Scientist: The target is a Spo0A C-terminal domain-containing protein from Lachnospiraceae: MDEIHKLLWRIGLRPNYVGYHYLAYAIKLVTEDETYLFNVTKRLYPEIASHSGTKVKNVERAIRSLITNYWDQFGGSYLSHLFGCPIVTKPYTREFIAILANILKLNTYV

The starting binder is a nanobody, numbered sequentially along its chain: QVQLQESGGGLVQAGGSLRLSCAASGYTSSIALMGWYRQAPGKEREFVAAIFRVGLTYYADSVKGRFTISRDNAKNTVYLQMNSLKPEDTAVYYCAAATGDDTEFDYWGQGTQVTVSS

Structure prediction before any mutation:
């Protein structure tokens, strides 16, 4: 969790965003089991919703809104740099989570 | 609408190689994730490999180090290079696609048979 929060702060996200804690937990789950990325509506979002005591739709909307706000404020330049490949369009939620989990995984070895 | 067409299946000896292809057509710009699943007779369909449009790849433990998923952006085509094939890899291989944020794998090809003989 500390490394996840360090990454989120590094890219400009802060805990005052409604979706921040949902996103942090999503990254944790995907780091532990990558198959969450292929079962987002049936596993990932329900697990986050259950953990957070909220509805699946609230989780989905909050993360999507966070990504939209992130993209509008920062675009893809710094995220592309950290990822090592161009990110030229606003990522889908699944993609954003996968990108951040990948960046974190690489940083764990260094 | 997205349509998927697999090719490249066949019969091969154990230890051999095959390369599967999956060509996507239709509204391909909406595809976030493409992958391969397989189903042996009397068994449930199982995940094999997936690739995001940003290039991230994922593999089932049973195929790691032997199979490689890749894509050709110009052709909207995803490939599965299958090396060191084993009889237990015998199955119908299905290409699948997921669009946007709100869908699981909702688009499927017809399947291509891979048979690995001893």
């Amino acid at each position: 969790m500390d490394e996840i929060h360090k990454l989120l702060w590094r890219i400009g996200l802060r805990p005052n965003y409604v979706g921040y804690h949902y996103l942090a937990y999503a990254i944790k789950l995907v780091t532990e089991d990558e198959t969450y990325l292929f079962n987002v509506t049936k596993r990932l979002y329900p697990e986050i919703a259950s953990h957070s005591g909220t509805k699946v739709k609230n989780v989905e909307r909050a993360i999507r809104s966070l990504i939209t706000n992130y993209w509008d404020q920062f675009g893809g330049s710094y995220l592309s740099h950290l990822f090592g490949c161009p990110i030229v369009t606003k990522p889908y939620t699944r993609e954003f989570i996968a990108i951040l989990a990948n960046i974190l995984k690489l940083n764990t070895y260094v | 609408q997205v349509q998927l067409q697999e090719s490249g299946g066949g019969l091969v000896q154990a230890g051999g190689s095959l390369r599967l292809s999956c060509a996507a057509s239709g509204y391909t710009s909406s595809i976030a994730l493409m992958g391969w699943y397989r189903q042996a007779p009397g068994k449930e369909r199982e995940f094999v490999a997936a690739i995001f449009r940003v290039g991230l790849t994922y593999y089932a433990d049973s195929v790691k180090g032997r199979f490689t998923i890749s894509r050709d952006n110009a052709k909207n085509t995803v490939y599965l290079q299958m090396n060191s094939l084993k009889p237990e890899d015998t199955a119908v291989y299905y290409c699948a696609a997921a669009t946007g944020d709100d869908t699981e794998f909702d688009y499927w090809g017809q399947g291509t048979q891979v048979t690995v003989s001893s």

All structures and binding effects here are computational predictions, not laboratory measurements.

The first candidate is F52L in CDR2, where the phenylalanine contacts target L37, R94, E95 and A98. Does it give better affinity than the starting design?

Colleague: Yes, predicted affinity is better, and it becomes the parent for what follows. Leucine keeps only R94, but binder L33, V54 and D101 gain contacts with target R94, I99 and R64, respectively. The smaller side chain may let its neighbours settle closer.

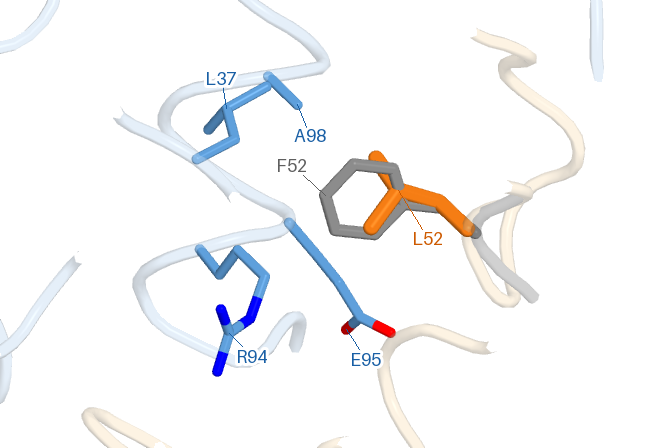
F52L beside L37, R94, E95 and A98, with the old side chain gray, the new one orange and target residues blue. Only one of the repeated predictions is pictured each time, with dashes for its possible hydrogen bonds; only those that persist from model to model count as bonds in the text.

Scientist: Next come R53K and D101L. In CDR2, R53 touches target Y92 and salt-bridges to E95. In CDR3, D101 touches target Y92, salt-bridges to R64 and hydrogen-bonds to T93. Does the pair hurt binding?

Colleague: No, predicted binding is essentially unchanged, so the parent stays. Lysine only grazes E95, and leucine keeps just Y92. Losing those polar links costs surprisingly little, perhaps because water competes for them anyway.

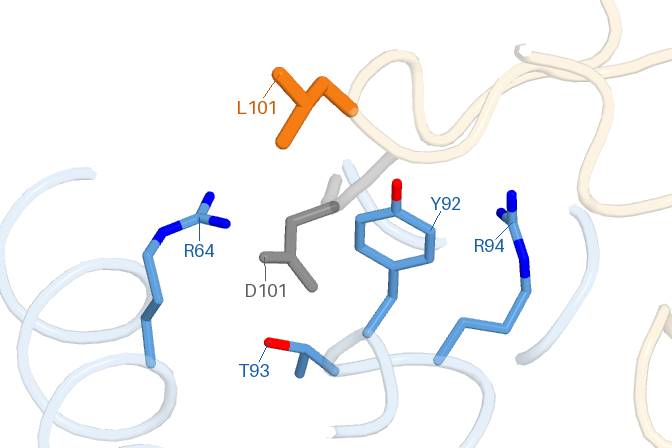
D101L with target R64, Y92, T93 and R94.

Scientist: S29 in CDR1 only brushes target Y92. Is binding impaired by S29D?

Colleague: No, it's preserved in the prediction, and we keep the parent. Aspartate is just as distant from Y92, so its charge probably has little to interact with.

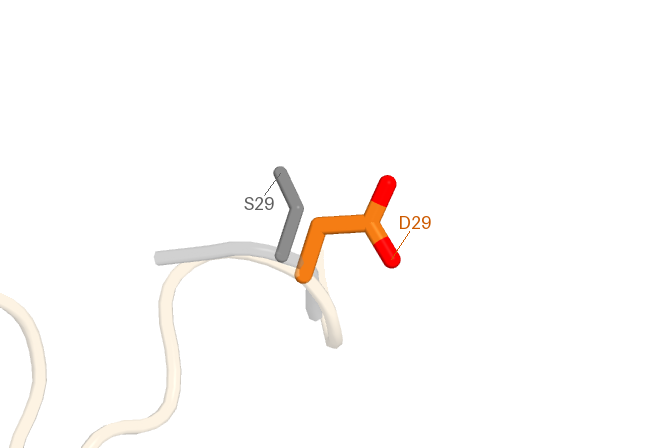
S29D, with no target residue close enough to be drawn.

Scientist: What about V54Q with A98P? V54 in CDR2 rests against target F83 and I99, while the binder's A98 in CDR3 skims target R94. Is affinity better?

Colleague: No, predicted affinity is about equal, and neither substitution is kept. Glutamine retains F83 and trades I99 for a hydrogen bond to E95, while proline stays peripheral. Gains and losses may cancel.

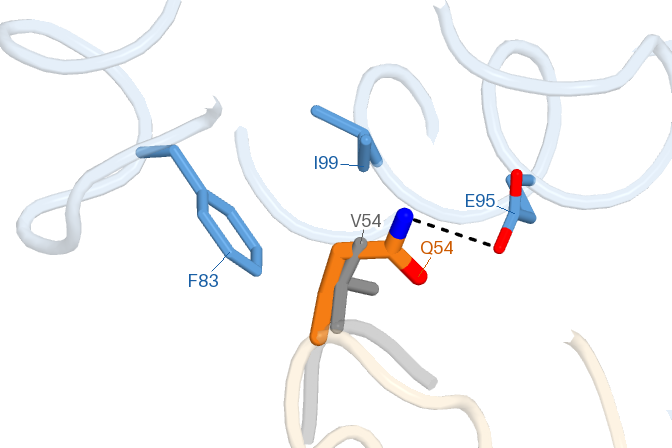
V54Q with target F83, E95 and I99.

Scientist: L56 in CDR2 lies against target F83, A98 and N102. Does L56M hurt binding?

Colleague: Yes, it's predicted to hurt, so leucine stays. Methionine reaches the same residues, so the contacts don't explain the loss. This largely nonpolar patch may prefer a compact, branched side chain to a long, flexible one.

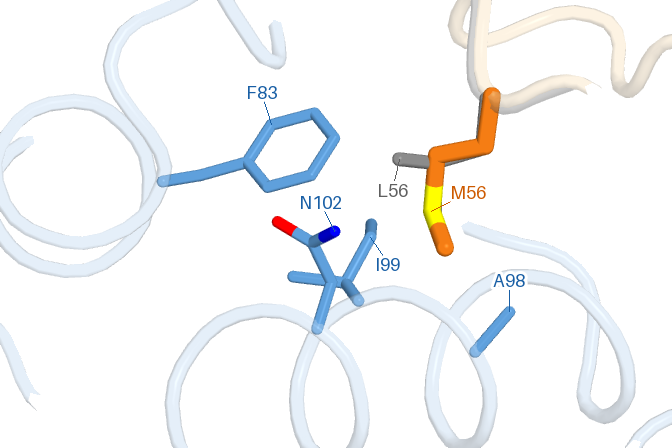
L56M with target F83, A98, I99 and N102.

Scientist: G100 in CDR3 makes only glancing contact with target Y92 and R94. Is binding impaired by G100R?

Colleague: No, modelled binding is preserved, and the parent stands. Arginine leans on Y92, but binder V54 loses target I99 and binder D101 loses a hydrogen bond to T93, possibly offsetting the gain.

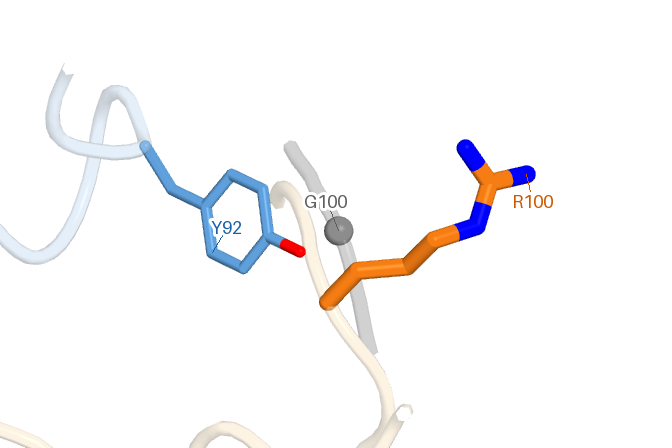
G100R beside target Y92.

Scientist: R53D reverses the charge of the residue that touches target Y92 and pairs with E95. Does that give better affinity?

Colleague: No, computed affinity is about equal, so arginine remains. Aspartate has no lasting contact with the target, which suggests that the E95 salt bridge contributes little overall.

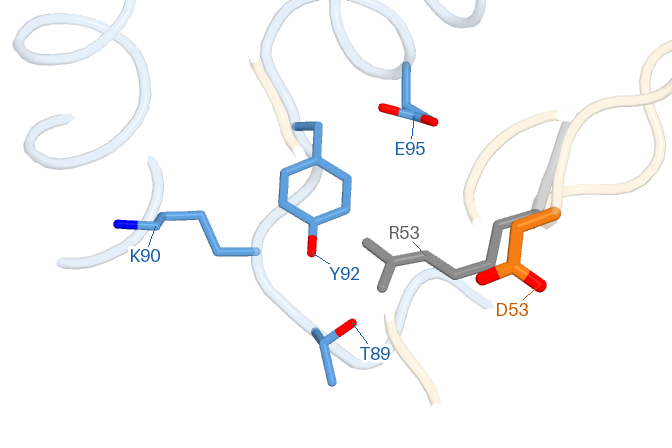
R53D with target T89, K90, Y92 and E95.

Scientist: Now take L52F with D101W. L52 touches target R94, while D101 touches Y92 and has its polar links to R64 and T93. Do these hurt binding?

Colleague: No, predicted binding is essentially unchanged, and neither is adopted. Phenylalanine regains E95 and A98, while tryptophan gives up the polar links and lies against R64, I67 and Y92. Since leucine was favored at 52, tryptophan might be compensating, but it isn't tested alone.

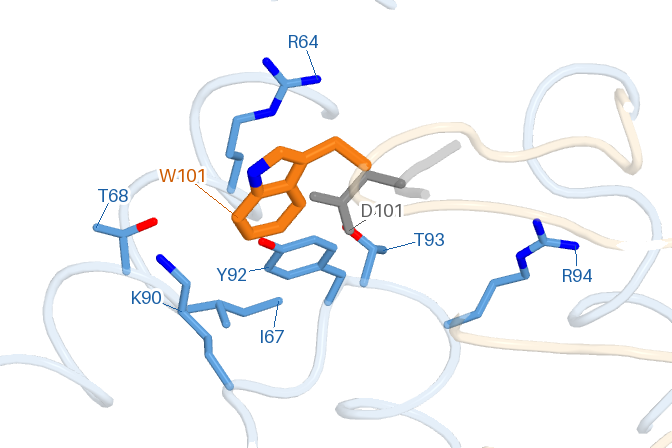
D101W with target R64, I67, Y92 and T93.

Scientist: E104 in CDR3 meets a target loop, touching N39 and K42 and hydrogen-bonding to the T41 side chain and the backbone of T41 and K42. Is binding impaired by E104D?

Colleague: Not at all; it's predicted to be enhanced, and this is the new parent. Aspartate keeps those hydrogen bonds, adds one to the V40 backbone and nestles against N39, V40 and T41. Backbone NH groups make good partners for a carboxylate, and the shorter side chain probably presents it with less flexibility to lose.

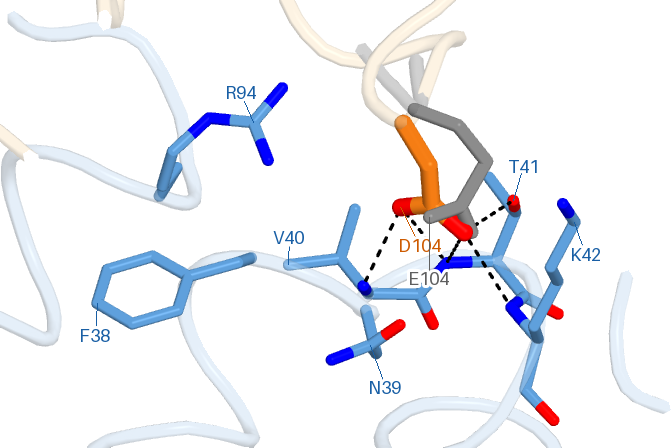
E104D with target N39, V40, T41 and K42.

Scientist: The next candidate combines L56K and Y58F in CDR2. L56 covers target F83, A98 and N102, and Y58 lies against E34, L37 and F38. Is affinity better?

Colleague: No, predicted affinity is far poorer, and both are dropped. Phenylalanine keeps tyrosine's contacts. Lysine leaves its patch to salt-bridge with target E34, near the like charge of target K105. That makes lysine the likelier cause, although the pair doesn't isolate it.

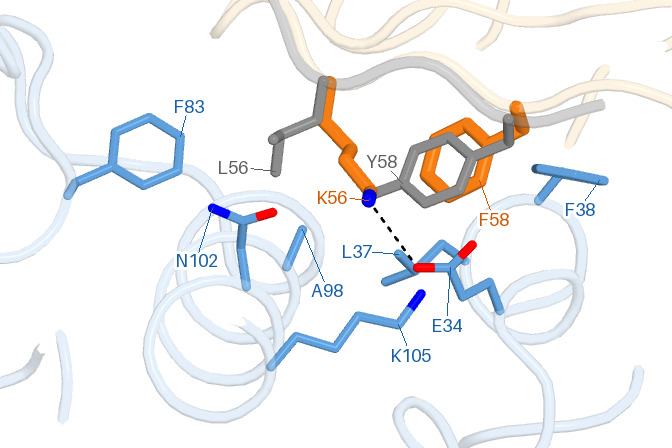
L56K and Y58F with target E34, L37, F38, F83, A98, N102 and K105.

Scientist: Then L56F with D102Q. L56 has those same partners, and D102 in CDR3 salt-bridges to target R64 while sitting near the negative E60. Does this hurt binding?

Colleague: Yes, it hurts in the prediction, so the parent stays. Phenylalanine adds target I99, but binder V54 loses both F83 and I99, perhaps through crowding. Glutamine exchanges the salt bridge for a hydrogen bond to target Y45. Either substitution could be responsible.

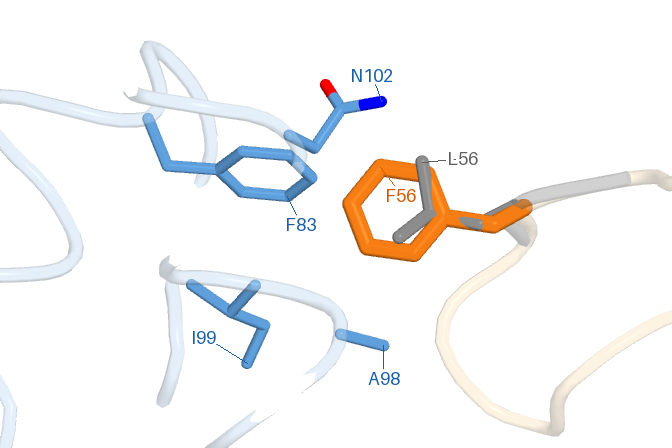
L56F with target F83, A98, I99 and N102.

Scientist: Is binding impaired by Y58R, which replaces the ring lying against target E34, L37 and F38?

Colleague: Yes, predicted binding is severely impaired, and tyrosine stays. Arginine keeps F38 and forms a salt bridge with E34, but loses L37 and approaches the positive target K105. The ion pair apparently can't replace an aromatic ring on this hydrophobic surface.

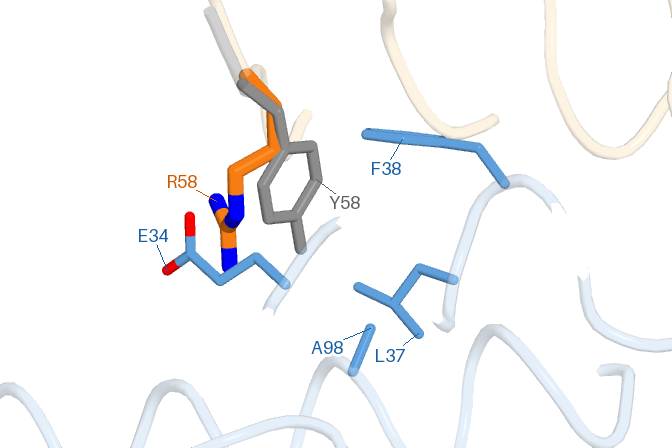
Y58R with target E34, L37, F38 and A98.

Scientist: Consider S30I with T99A. S30 in CDR1 just grazes target Y92, and T99 in CDR3 does the same to R94. Do they give better affinity?

Colleague: Yes, modelled affinity is better, and both enter the parent. Isoleucine has no persistent target contact, and alanine only skims Y92. Elsewhere, binder D102 gains a hydrogen bond to target Y45 and binder R53 lies closer to E95, while binder V54 loses I99 and D101 loosens from T93. The benefit may come from loop positioning, and neither substitution can be credited alone.

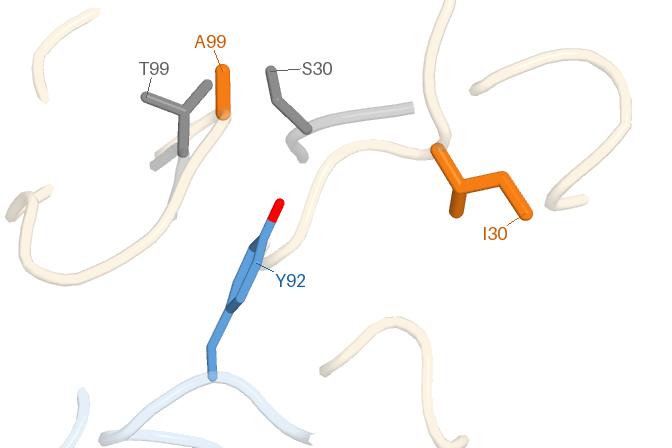
T99A and S30I with target Y92.

Scientist: T103 in CDR3 hydrogen-bonds through its backbone to target R94. Does T103V hurt binding?

Colleague: No, computed binding is essentially unchanged, so we keep threonine. Valine has a similar shape and makes the same backbone bond, suggesting that the hydroxyl is dispensable.

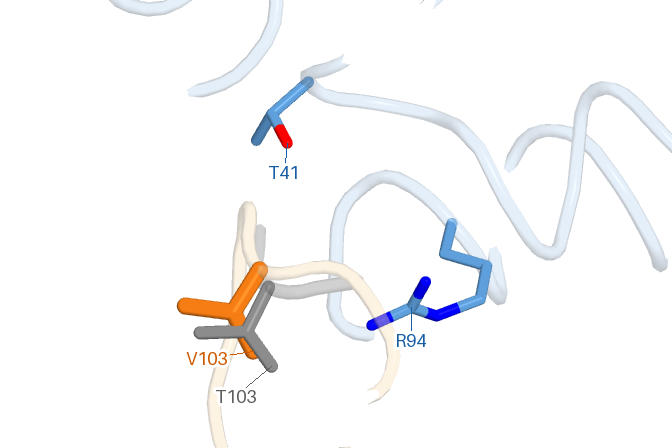
T103V with target T41 and R94.

Scientist: Next are R53Y and L56Y. R53 contacts target Y92 and pairs with E95, while L56 sits on F83, A98 and N102. Is binding impaired?

Colleague: Yes, it's predicted to be impaired, and the parent is retained. Y53 hardly reaches E95, while Y56 adds I99 to leucine's contacts. Position 53 tolerated other substitutions, so I suspect the bulky ring at 56, though it isn't isolated here.

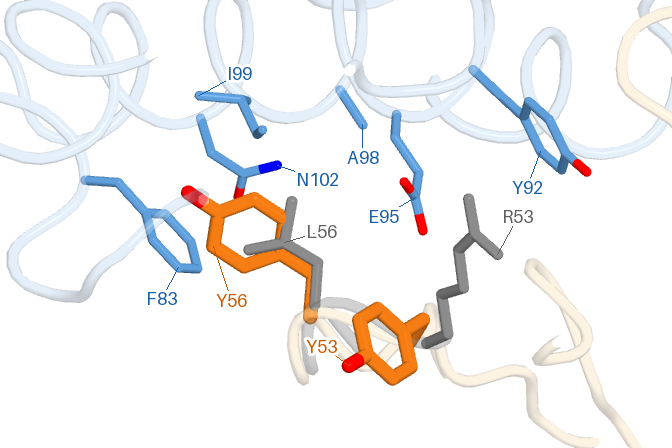
L56Y and R53Y with target F83, Y92, E95, A98, I99 and N102.

Scientist: Does L56I, on that same target patch of F83, A98 and N102, give better affinity?

Colleague: No, predicted affinity is about equal, and leucine stays. Isoleucine holds those contacts and adds I99. Its similar size and branching probably explain why it's tolerated.

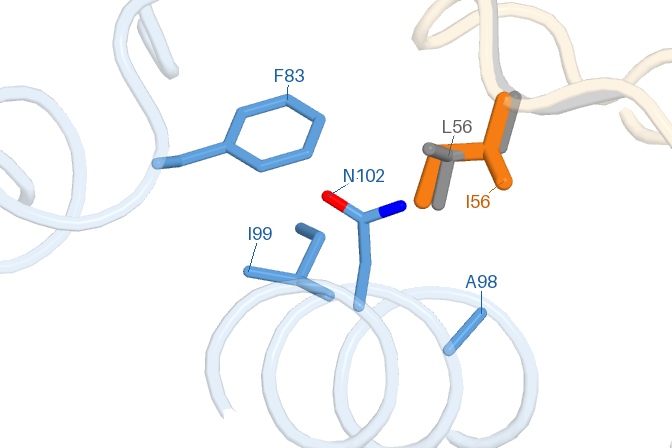
L56I with target F83, A98, I99 and N102.

Scientist: Now L33R with L56K. L33 in CDR1 contacts target F38 and R94, and L56 contacts F83, A98 and N102. Do they hurt binding?

Colleague: Yes, they're predicted to hurt badly, and neither is kept. The complex can't be modelled reliably, so there are no new contacts to interpret. Both put positive charge where leucine covered nonpolar surface, and R33 might also repel R94, but their effects can't be separated.

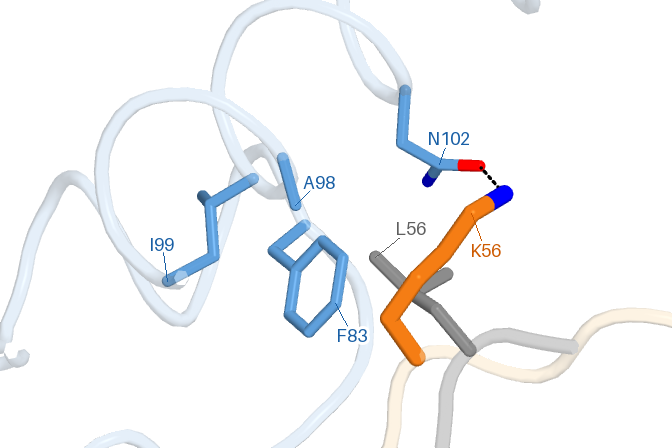
L56K with target F83, A98, I99 and N102.

Scientist: And L33K with D104Q? L33 lies against target F38 and R94, while D104 hydrogen-bonds to the loop at V40, T41 and K42. Is binding impaired?

Colleague: Yes, heavily impaired in the prediction, so the parent stands. Again, no dependable binding arrangement emerges. Lysine may be poorly suited beside F38 and R94, and the longer, neutral glutamine may hold the loop less well. Either or both could account for it.

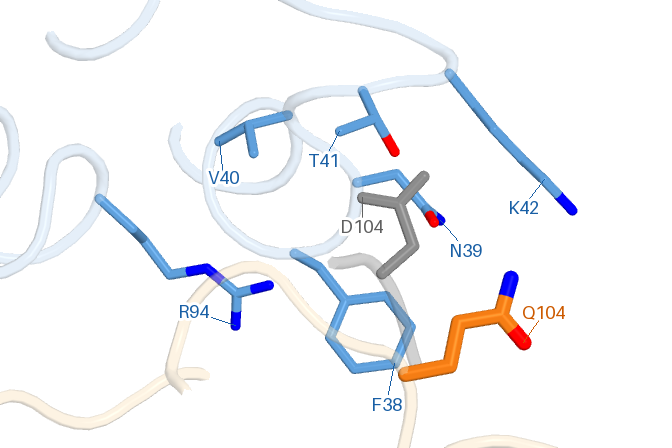
D104Q with target N39, V40, T41 and K42.

Scientist: Which design comes out best overall?

Colleague: The one carrying S30I, F52L, T99A and E104D. It's predicted to bind far better than the start, with a confidently modelled interface. Its sequence is: QVQLQESGGGLVQAGGSLRLSCAASGYTSIIALMGWYRQAPGKEREFVAAILRVGLTYYADSVKGRFTISRDNAKNTVYLQMNSLKPEDTAVYYCAAAAGDDTDFDYWGQGTQVTVSS

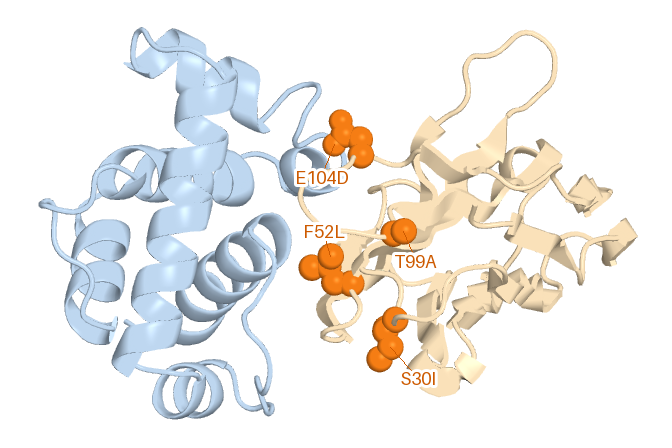
The final complex, with the target pale blue, the binder pale orange and side chains that differ from the start as orange spheres.

Scientist: So what does this target want from a binder?

Colleague: The predictions favor hydrophobic cover for target F38, supplied by binder L33, F47, A50, Y58 and F105, with the ring at 58 also reaching L37. They favor a compact, branched side chain at 56, leucine or isoleucine, against target F83, A98 and N102. Leucine is preferred to phenylalanine at 52, beside target R94, and aspartate to glutamate at 104, where it hydrogen-bonds to the target loop from V40 to K42.

Binder I30 and A99 are favored as a pair, probably indirectly. Positions 29, 53, 100, 101 and 103 tolerate the substitutions tried, even where salt bridges disappear.

The predictions argue against arginine at 58 and methionine at 56. They also discourage positive charge at 33 or 56 and aromatic rings at 56, though those appear only in paired substitutions. On this target, a new salt bridge is not expected to make up for lost hydrophobic fit.